Interviewer: Which surface of the target does the binder cover?

Designer: The target is a DNA uptake protein from Spiroplasma citri, possibly just one domain of it. The binder, a nanobody, lies across a mostly helical patch where hydrophobic side chains sit among lysines and other polar residues. All the structures and binding outcomes here are computed, not measured.

Interviewer: The target sequence is: MIQNNTKFRTFQFGGLKFTVLHKTINDDDENNNSLVLLVKINQYQILLTGDISKKIEINLLKEQLYPITLLQVPHHGSETSSSLVFLHKIMPKVCFISGEKTKRQNYPAPIVIENLKTIRCQIYFTNGK

The starting nanobody is: DVQLVESGGGLVQPGGSLRLSCAASGRTSDIILSGWFRQAPGKEREFVVAIFDDGITRDAVSLEGRFTISRDNAKNTVYLQINSLRPEDTAVYYCASVTPEGYESGSGYDFFDYWGQGTLVTVSS

Structure prediction before any mutation:
Amino acid sequence: MIQNNTKFRTFQFGGLKFTVLHKTINDDDENNNSLVLLVKINQYQILLTGDISKKIEINLLKEQLYPITLLQVPHHGSETSSSLVFLHKIMPKVCFISGEKTKRQNYPAPIVIENLKTIRCQIYFTNGK
Amino acid sequence: DVQLVESGGGLVQPGGSLRLSCAASGRTSDIILSGWFRQAPGKEREFVVAIFDDGITRDAVSLEGRFTISRDNAKNTVYLQINSLRPEDTAVYYCASVTPEGYESGSGYDFFDYWGQGTLVTVSS
Repeated sequence: MIQNNTKFRTFQFGGLKFTVLHKTINDDDENNNSLVLLVKINQYQILLTGDISKKIEINLLKEQLYPITLLQVPHHGSETSSSLVFLHKIMPKVCFISGEKTKRQNYPAPIVIENLKTIRCQIYFTNGK
Repeated sequence: DVQLVESGGGLVQPGGSLRLSCAASGRTSDIILSGWFRQAPGKEREFVVAIFDDGITRDAVSLEGRFTISRDNAKNTVYLQINSLRPEDTAVYYCASVTPEGYESGSGYDFFDYWGQGTLVTVSS
């Protein structure tokens, strides 16, 4: 269950600073109820996006997101997210895409790969071995 | 709807500077990103620089910071300052903007949903 009622926006654990940038909003698309976390350690900024779509990405444009070191690419690289506008805003250096193409969804979408390459993000897949 | 009108193009010498203007009218409060593109003869349109609603700017890496975008919100006008002009900067320069509708429906370059008609910059060789 995604915790919608947390009062924390920023907290620390183990020398890491966590900032909650998005939480459950009762969206029709449950993917848009994912938590979005910014994790800071020294100069490194890690953005964890869950399965959000462009609908949530546009709201993140209002945040003061500095250049991101590592981006977890939303929604396994679904074409419903990872707009070029969003990527230009955050300019991630390294981009992780979780999972492999599935039988049902064909992720990551070619357009997402093209967008990540346009901003020169180094792309890695986390498909296990 | 949004209307964009560029001005300030013209003939300049290498090493010179030029400032382009893009006046926006209509539903300007919906603009979330404004930017400049250019198209040299026989080449594809390429991204130059953009400015977000919160003032963050992004430029094309290949242009080495010679292109600076700024905005005057009171005038709904975005500016492009071009310094150290080179003959290869000769192109038609386009102002463009993104609205929420373009952002949500766009793919690739199509998320810029409003465009000016362009202004020609010619750098003498």

With each chain numbered sequentially, without an antibody scheme, how do they meet?

Designer: The binder's CDR2 loop gathers around the target's His88 and Lys89. Its CDR3 covers the target's Lys54 to Ile58 region and Ser83 to Val85, while CDR1 touches Ile58 and Val85. Each trial edits the binder and is compared with the baseline, the best design up to that point.

Interviewer: The first trial is Ser105→Arg, at a CDR3 position with no stable target contact. What happens?

Designer: The edit is computed to be favorable and joins the baseline. Arginine finds no steady partner either, so the contacts don't explain the gain.

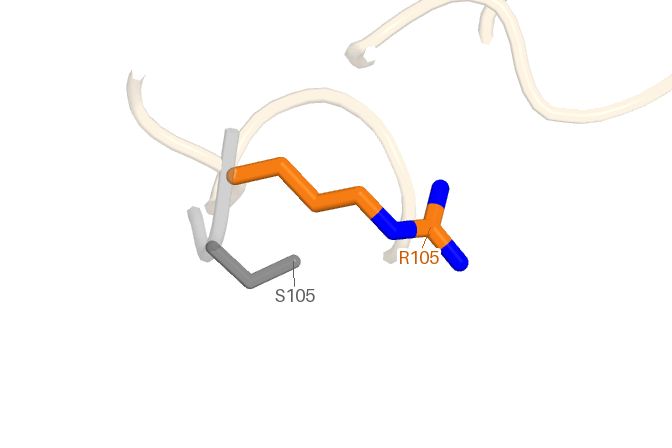
Ser105→Arg, with no target residue near enough to draw; close-ups show old side chains in gray, new ones in orange and target residues in blue. Each close-up shows one of several predicted models, with close polar atoms joined by dashes; the text goes by what most predictions agree on, which may be fewer bonds.

Interviewer: Next is Arg58→Glu in CDR2. The arginine lies against the target's Tyr66, His88 and Met91 and hydrogen bonds to the backbone of His88 and Lys89.

Designer: That is computed to be unfavorable, and the binder no longer has a reliable predicted placement. Arginine can donate hydrogen bonds to backbone carbonyls and glutamate cannot, which probably costs an anchor.

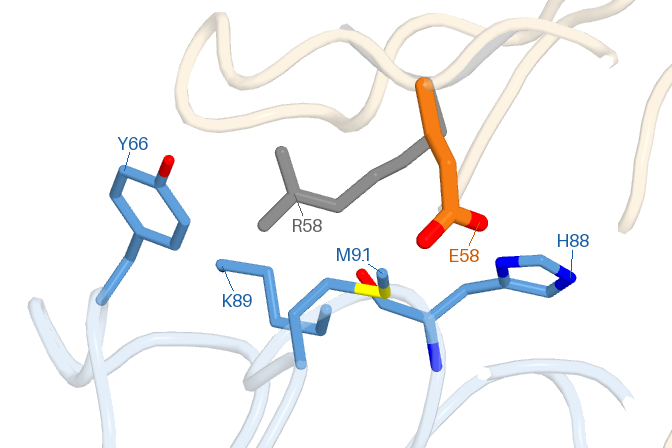
Arg58→Glu overlaid on the earlier pose, with target Tyr66, His88, Lys89 and Met91.

Interviewer: What about Asp54→Glu + Tyr103→Gly + Arg105→Gln + Gly106→Gln? The binder's Asp54 forms a salt bridge with target Lys89. Tyr103 touches target Lys54, Glu57, Ile58, Leu61, Ser83 and Val85, hydrogen bonding to Glu57. Arg105 has no steady contact, and Gly106 grazes Lys54.

Designer: The set is computed to be unfavorable, and the pose becomes uncertain. Removing the tyrosine's broad contact is a plausible cause, but no single edit can be blamed.

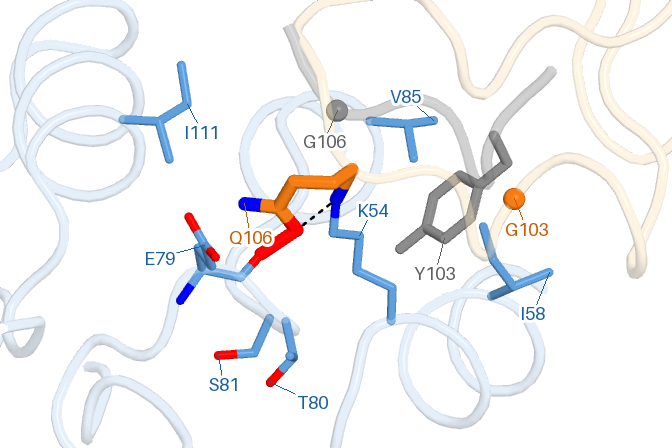
Tyr103→Gly + Gly106→Gln, with target residues including Lys54, Ile58 and Val85.

Interviewer: And Asp54→Trp alone, at that salt bridge to target Lys89?

Designer: It is computed to be strongly unfavorable, with no dependable pose. Tryptophan removes the negative charge facing the lysine and adds considerable bulk, and either could hurt.

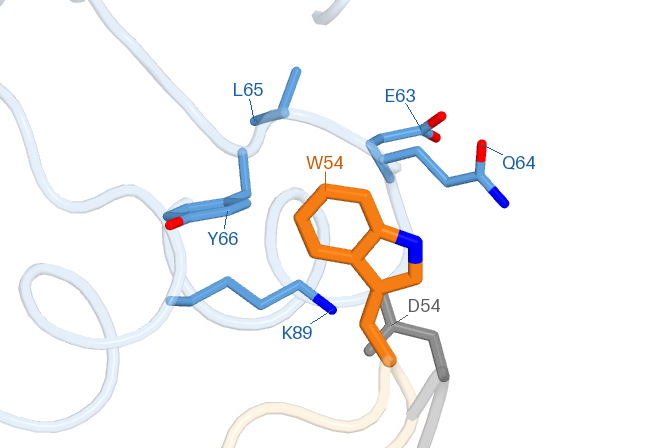
Asp54→Trp, with target residues including Tyr66 and Lys89.

Interviewer: How does Gly106→His fare, where glycine only brushes the target's Lys54?

Designer: Histidine is computed to be unfavorable and leaves the binding mode unresolved. Glycine permits backbone shapes that other residues resist, so this loop may work best with no side chain there.

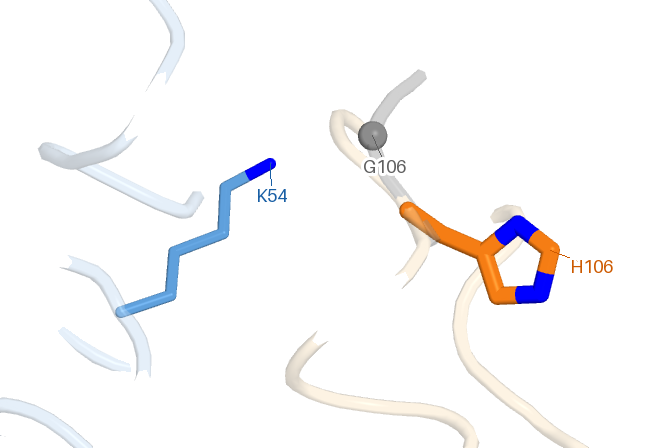
Gly106→His beside target Lys54.

Interviewer: Now take Thr57→Lys + Val98→Ala + Ser107→Gly + Phe112→Tyr. The first is in CDR2, the others in CDR3, and none of the old residues steadily touches the target.

Designer: Together they are computed to be highly unfavorable, and no convincing pose emerges. Lost contacts can't account for that. Some of these residues may support the loops' shapes.

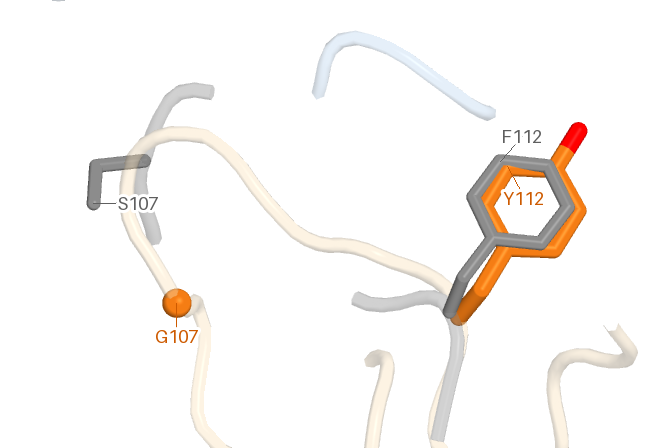
Phe112→Tyr + Ser107→Gly, with no target residue near enough to draw.

Interviewer: What does Gly108→Phe do? This CDR3 glycine just reaches the target's Leu84.

Designer: The swap is computed to be unfavorable. The new ring does rest on Leu84, and the binder's Phe111 gains contact with target Ser83, but its Tyr109 loses Leu84. The ring seems to displace a neighbor, trading one hydrophobic contact for another.

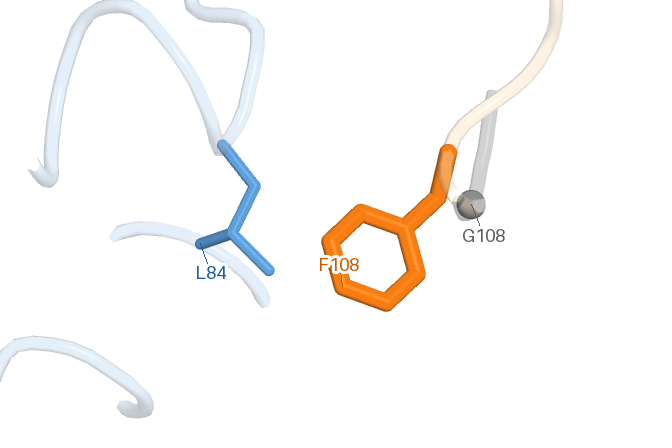
Gly108→Phe near target Leu84, with the old binder overlaid on the new pose.

Interviewer: Then Tyr103→Ile, replacing the ring that spans target Lys54, Glu57, Ile58, Leu61, Ser83 and Val85 and hydrogen bonds to Glu57?

Designer: This one is computed to be favorable and is carried forward. Isoleucine keeps only Ile58 and Val85. The binder's Glu104 now meets target Ile58, while its Ile32 loses that contact. Covering the hydrophobic pair may be the essential job here, though the contacts don't show why the smaller residue does better.

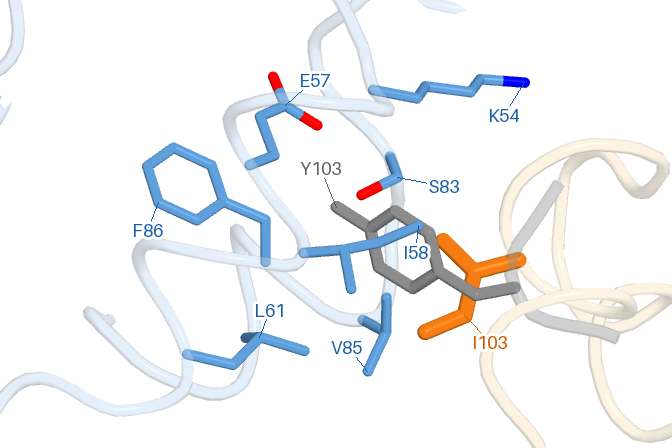
Tyr103→Ile, with target residues including Glu57, Ile58 and Val85.

Interviewer: Next comes Ser107→Thr, where the serine makes glancing contact with the target's Ile111.

Designer: It is computed to be neutral, so serine stays. Threonine sits more fully against Ile111, presumably through its extra methyl group, without a clear benefit.

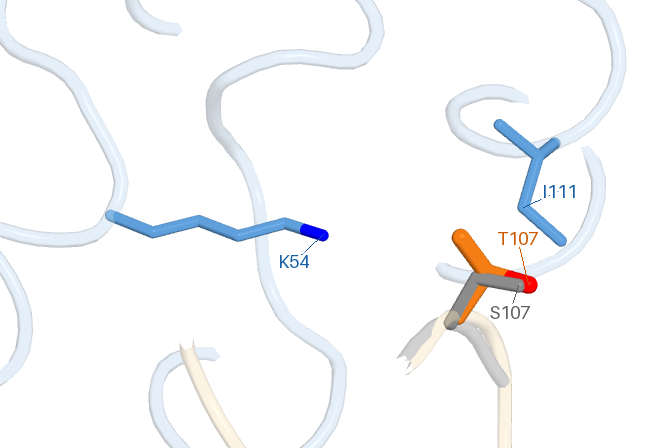
Ser107→Thr, with target Lys54 and Ile111.

Interviewer: What about the binder's Phe111→Gln? That CDR3 ring lies on the target's Leu84 and Val85.

Designer: Glutamine is computed to be strongly favorable and enters the baseline. It nestles against Ser83 and Val85 and hydrogen bonds to the backbone of Leu84 and Val85. The binder's Leu33 and Val98 also gain contact with Val85, and its Ile32 with target Leu61. Although the target's side chains here are hydrophobic, their backbone offers polar partners that an amide can satisfy and a phenyl ring cannot. That likely helps seat the binder.

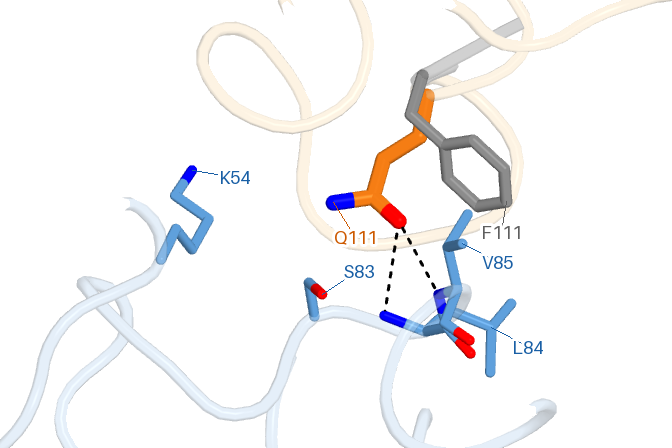
Phe111→Gln, with target Lys54, Ser83, Leu84 and Val85.

Interviewer: Ser107→Thr returns on this baseline. The serine now touches target Ile111, and its backbone hydrogen bonds to Asn115 and to the backbone of Leu84.

Designer: Again the effect is computed to be about neutral, and the edit is not kept. Threonine preserves those contacts and adds hydrogen bonds to target Lys54 and the Glu79 backbone. The binder's Tyr109, however, loses a hydrogen bond to target His88, so the changes may cancel.

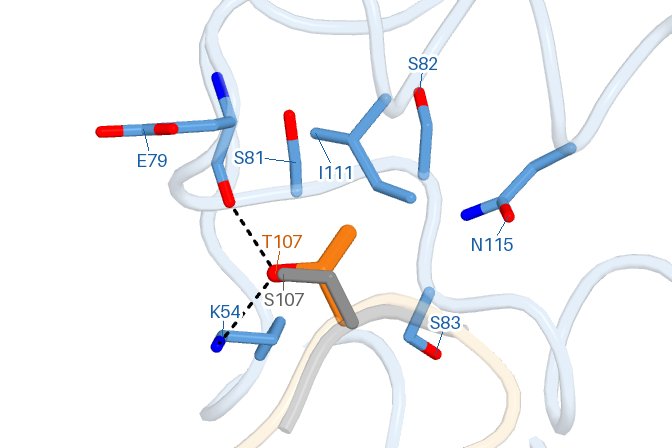
Ser107→Thr, with target residues including Lys54, Glu79, Ile111 and Asn115.

Interviewer: Consider Ile103→Tyr + Glu104→Gln + Ser107→Thr + Asp113→Asn, all in CDR3. Ile103 covers target Ile58 and Val85. Glu104 touches Ile58 and bonds through its backbone to Lys54. Ser107 has the contacts just described, and Asp113 has no steady ones.

Designer: The combination is computed to be favorable, and all four edits are kept. Tyr103 reaches target Lys54, Glu57, Ile58, Leu61 and Val85, with hydrogen bonds to Glu57 and Ser83. Gln104 keeps its backbone bond, lies against Lys54 and bonds to that residue's backbone. Thr107 again adds Lys54 and Glu79, while Asn113 makes no steady contact. The binder's Gln111 gains a bond to Ser83, though its Ile32 loses Leu61 and its Tyr109 loses His88 and Thr118.

The richer polar network may explain the gain, but no edit earns the credit alone. Isoleucine beat tyrosine earlier, so the best choice at binder position 103 may depend on its neighbors.

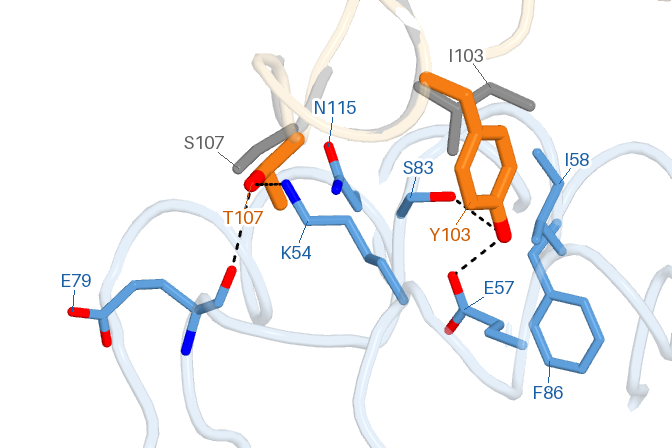
Ser107→Thr + Ile103→Tyr, with target residues including Lys54, Glu57, Glu79 and Ser83.

Interviewer: How about Tyr109→Phe, where the CDR3 tyrosine leans on the target's Leu84?

Designer: The change is computed to be neither favorable nor unfavorable, so tyrosine remains. Phenylalanine holds Leu84 and also reaches Thr118, suggesting that the hydroxyl adds little in this baseline.

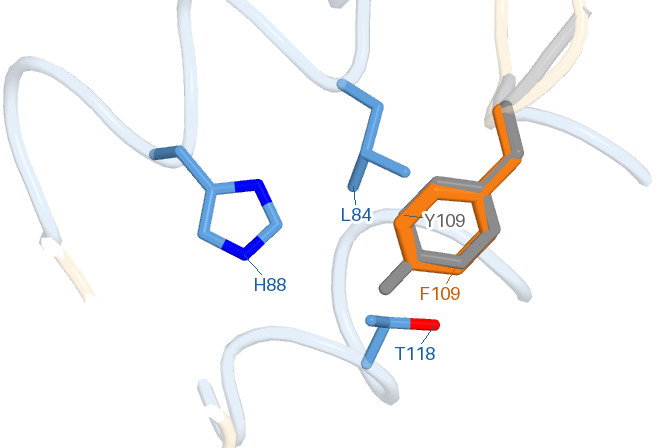
Tyr109→Phe, with target Leu84, His88 and Thr118.

Interviewer: Take Phe52→Val + Arg58→Gln + Val98→Ile + Gly106→Arg. Phe52, in CDR2, covers target Val85, His88 and Lys89. Arg58 still touches Tyr66, His88 and Met91 and bonds to the His88 and Lys89 backbone. Val98 touches Val85, and Gly106 bonds through its backbone to Lys54.

Designer: These are computed to be very unfavorable as a group, and the binder shifts. Val52 loses Val85 and Gln58 has no steady contact, while Ile98 and Arg106 keep their predecessors' contacts. Tyr103 lets go of target Glu57 and Leu61, and new contacts form elsewhere with His88 and Thr118. A weakened CDR2 anchor would fit the earlier Arg58→Glu result, but the edits aren't separated here.

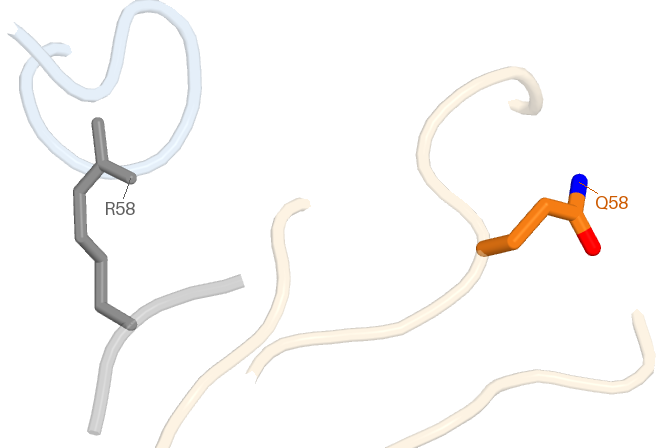
Arg58→Gln, with the old binder overlaid on the new pose and no target residue near enough to draw.

Interviewer: What happens with the binder's Gln111→Ile? The glutamine touches target Ser83 and Val85, hydrogen bonding to Ser83 and to the backbone of Leu84 and Val85.

Designer: Isoleucine is computed to be unfavorable. It still touches Ser83 and Val85, but the hydrogen bonds vanish. The binder's Val98 also loses Val85, although Tyr109 regains its bond to His88. Like the comparison with phenylalanine, this suggests that hydrophobic contact alone cannot replace the amide.

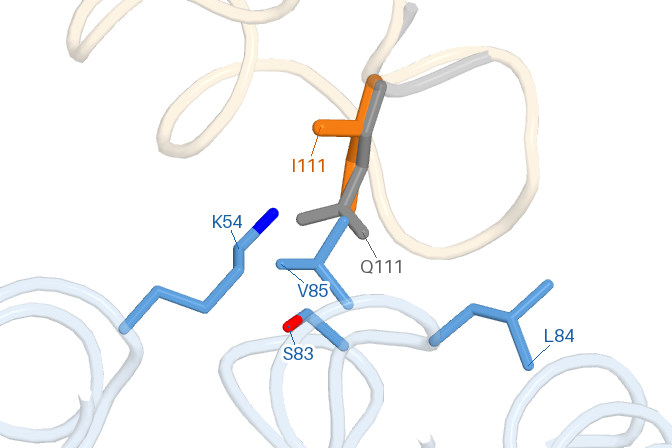
Gln111→Ile, with target Lys54, Ser83, Leu84 and Val85.

Interviewer: And Asp53→Trp + Gln104→Glu + Thr107→Ser + Gln111→Leu? Asp53, in CDR2, has no stable contact. Gln104 holds target Lys54. Thr107 bonds to Lys54, Glu79, Leu84 and Asn115 and touches Ile111, while the binder's Gln111 bonds to Ser83, Leu84 and Val85.

Designer: That set is computed to be strongly unfavorable. Trp53 reaches target Lys62 and bonds to the Leu61 backbone. But Glu104 only skims Lys54, Ser107 only skims Lys54 and Ile111, and Leu111 keeps just Val85, which Val98 loses. The collapse of CDR3's hydrogen bonds probably outweighs the tryptophan's new contacts, though the blame can't be divided.

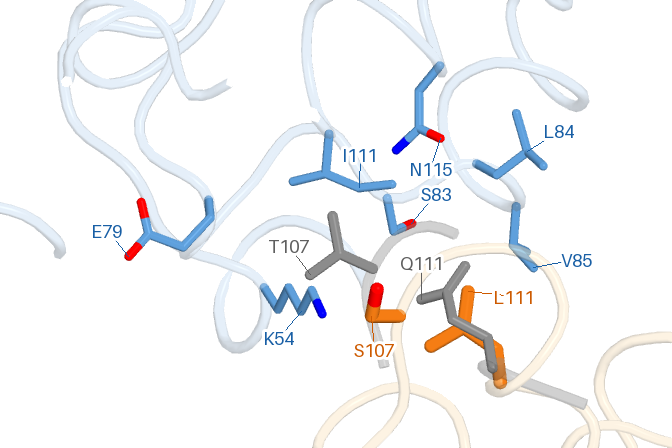
Thr107→Ser + Gln111→Leu, with target residues including Lys54, Ser83, Leu84 and Val85.

Interviewer: Which design comes out best overall?

Designer: The baseline from the twelfth trial. It carries Glu104→Gln + Ser105→Arg + Ser107→Thr + Phe111→Gln + Asp113→Asn, with tyrosine back at position 103. It is computed to be far more favorable than the start, with a confidently predicted interface.

Its sequence is: DVQLVESGGGLVQPGGSLRLSCAASGRTSDIILSGWFRQAPGKEREFVVAIFDDGITRDAVSLEGRFTISRDNAKNTVYLQINSLRPEDTAVYYCASVTPEGYQRGTGYDQFNYWGQGTLVTVSS

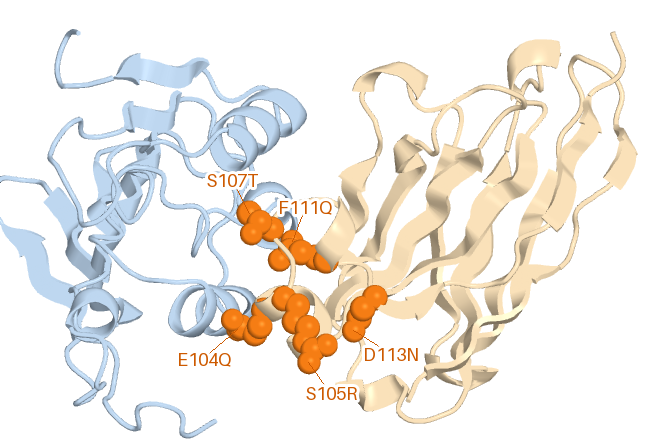
The final complex, with the target in pale blue, the binder in pale orange and side chains that differ from the start as orange spheres.

Interviewer: So what does this target want from a binder?

Designer: The predictions favor hydrogen bonds to its exposed backbone, surrounded by hydrophobic cover. In CDR3, that means glutamine at binder position 111, facing target Ser83 to Val85, and tyrosine or isoleucine at 103, over target Ile58 and Val85. Serine or threonine suits 107, and either tyrosine or phenylalanine at 109 can cover target Leu84. Arginine is favored at 105, for no visible reason. In CDR2, the predictions favor keeping Arg58 on the target's His88 and Lys89 backbone and Asp54 paired with Lys89, with Phe52 alongside in the best design.

They argue against charge reversal at binder position 58, tryptophan at 54, bulky replacements for Gly106 or Gly108, and a purely hydrophobic side chain at 111. They also suggest caution with residues that touch nothing, since these may hold the loops in shape.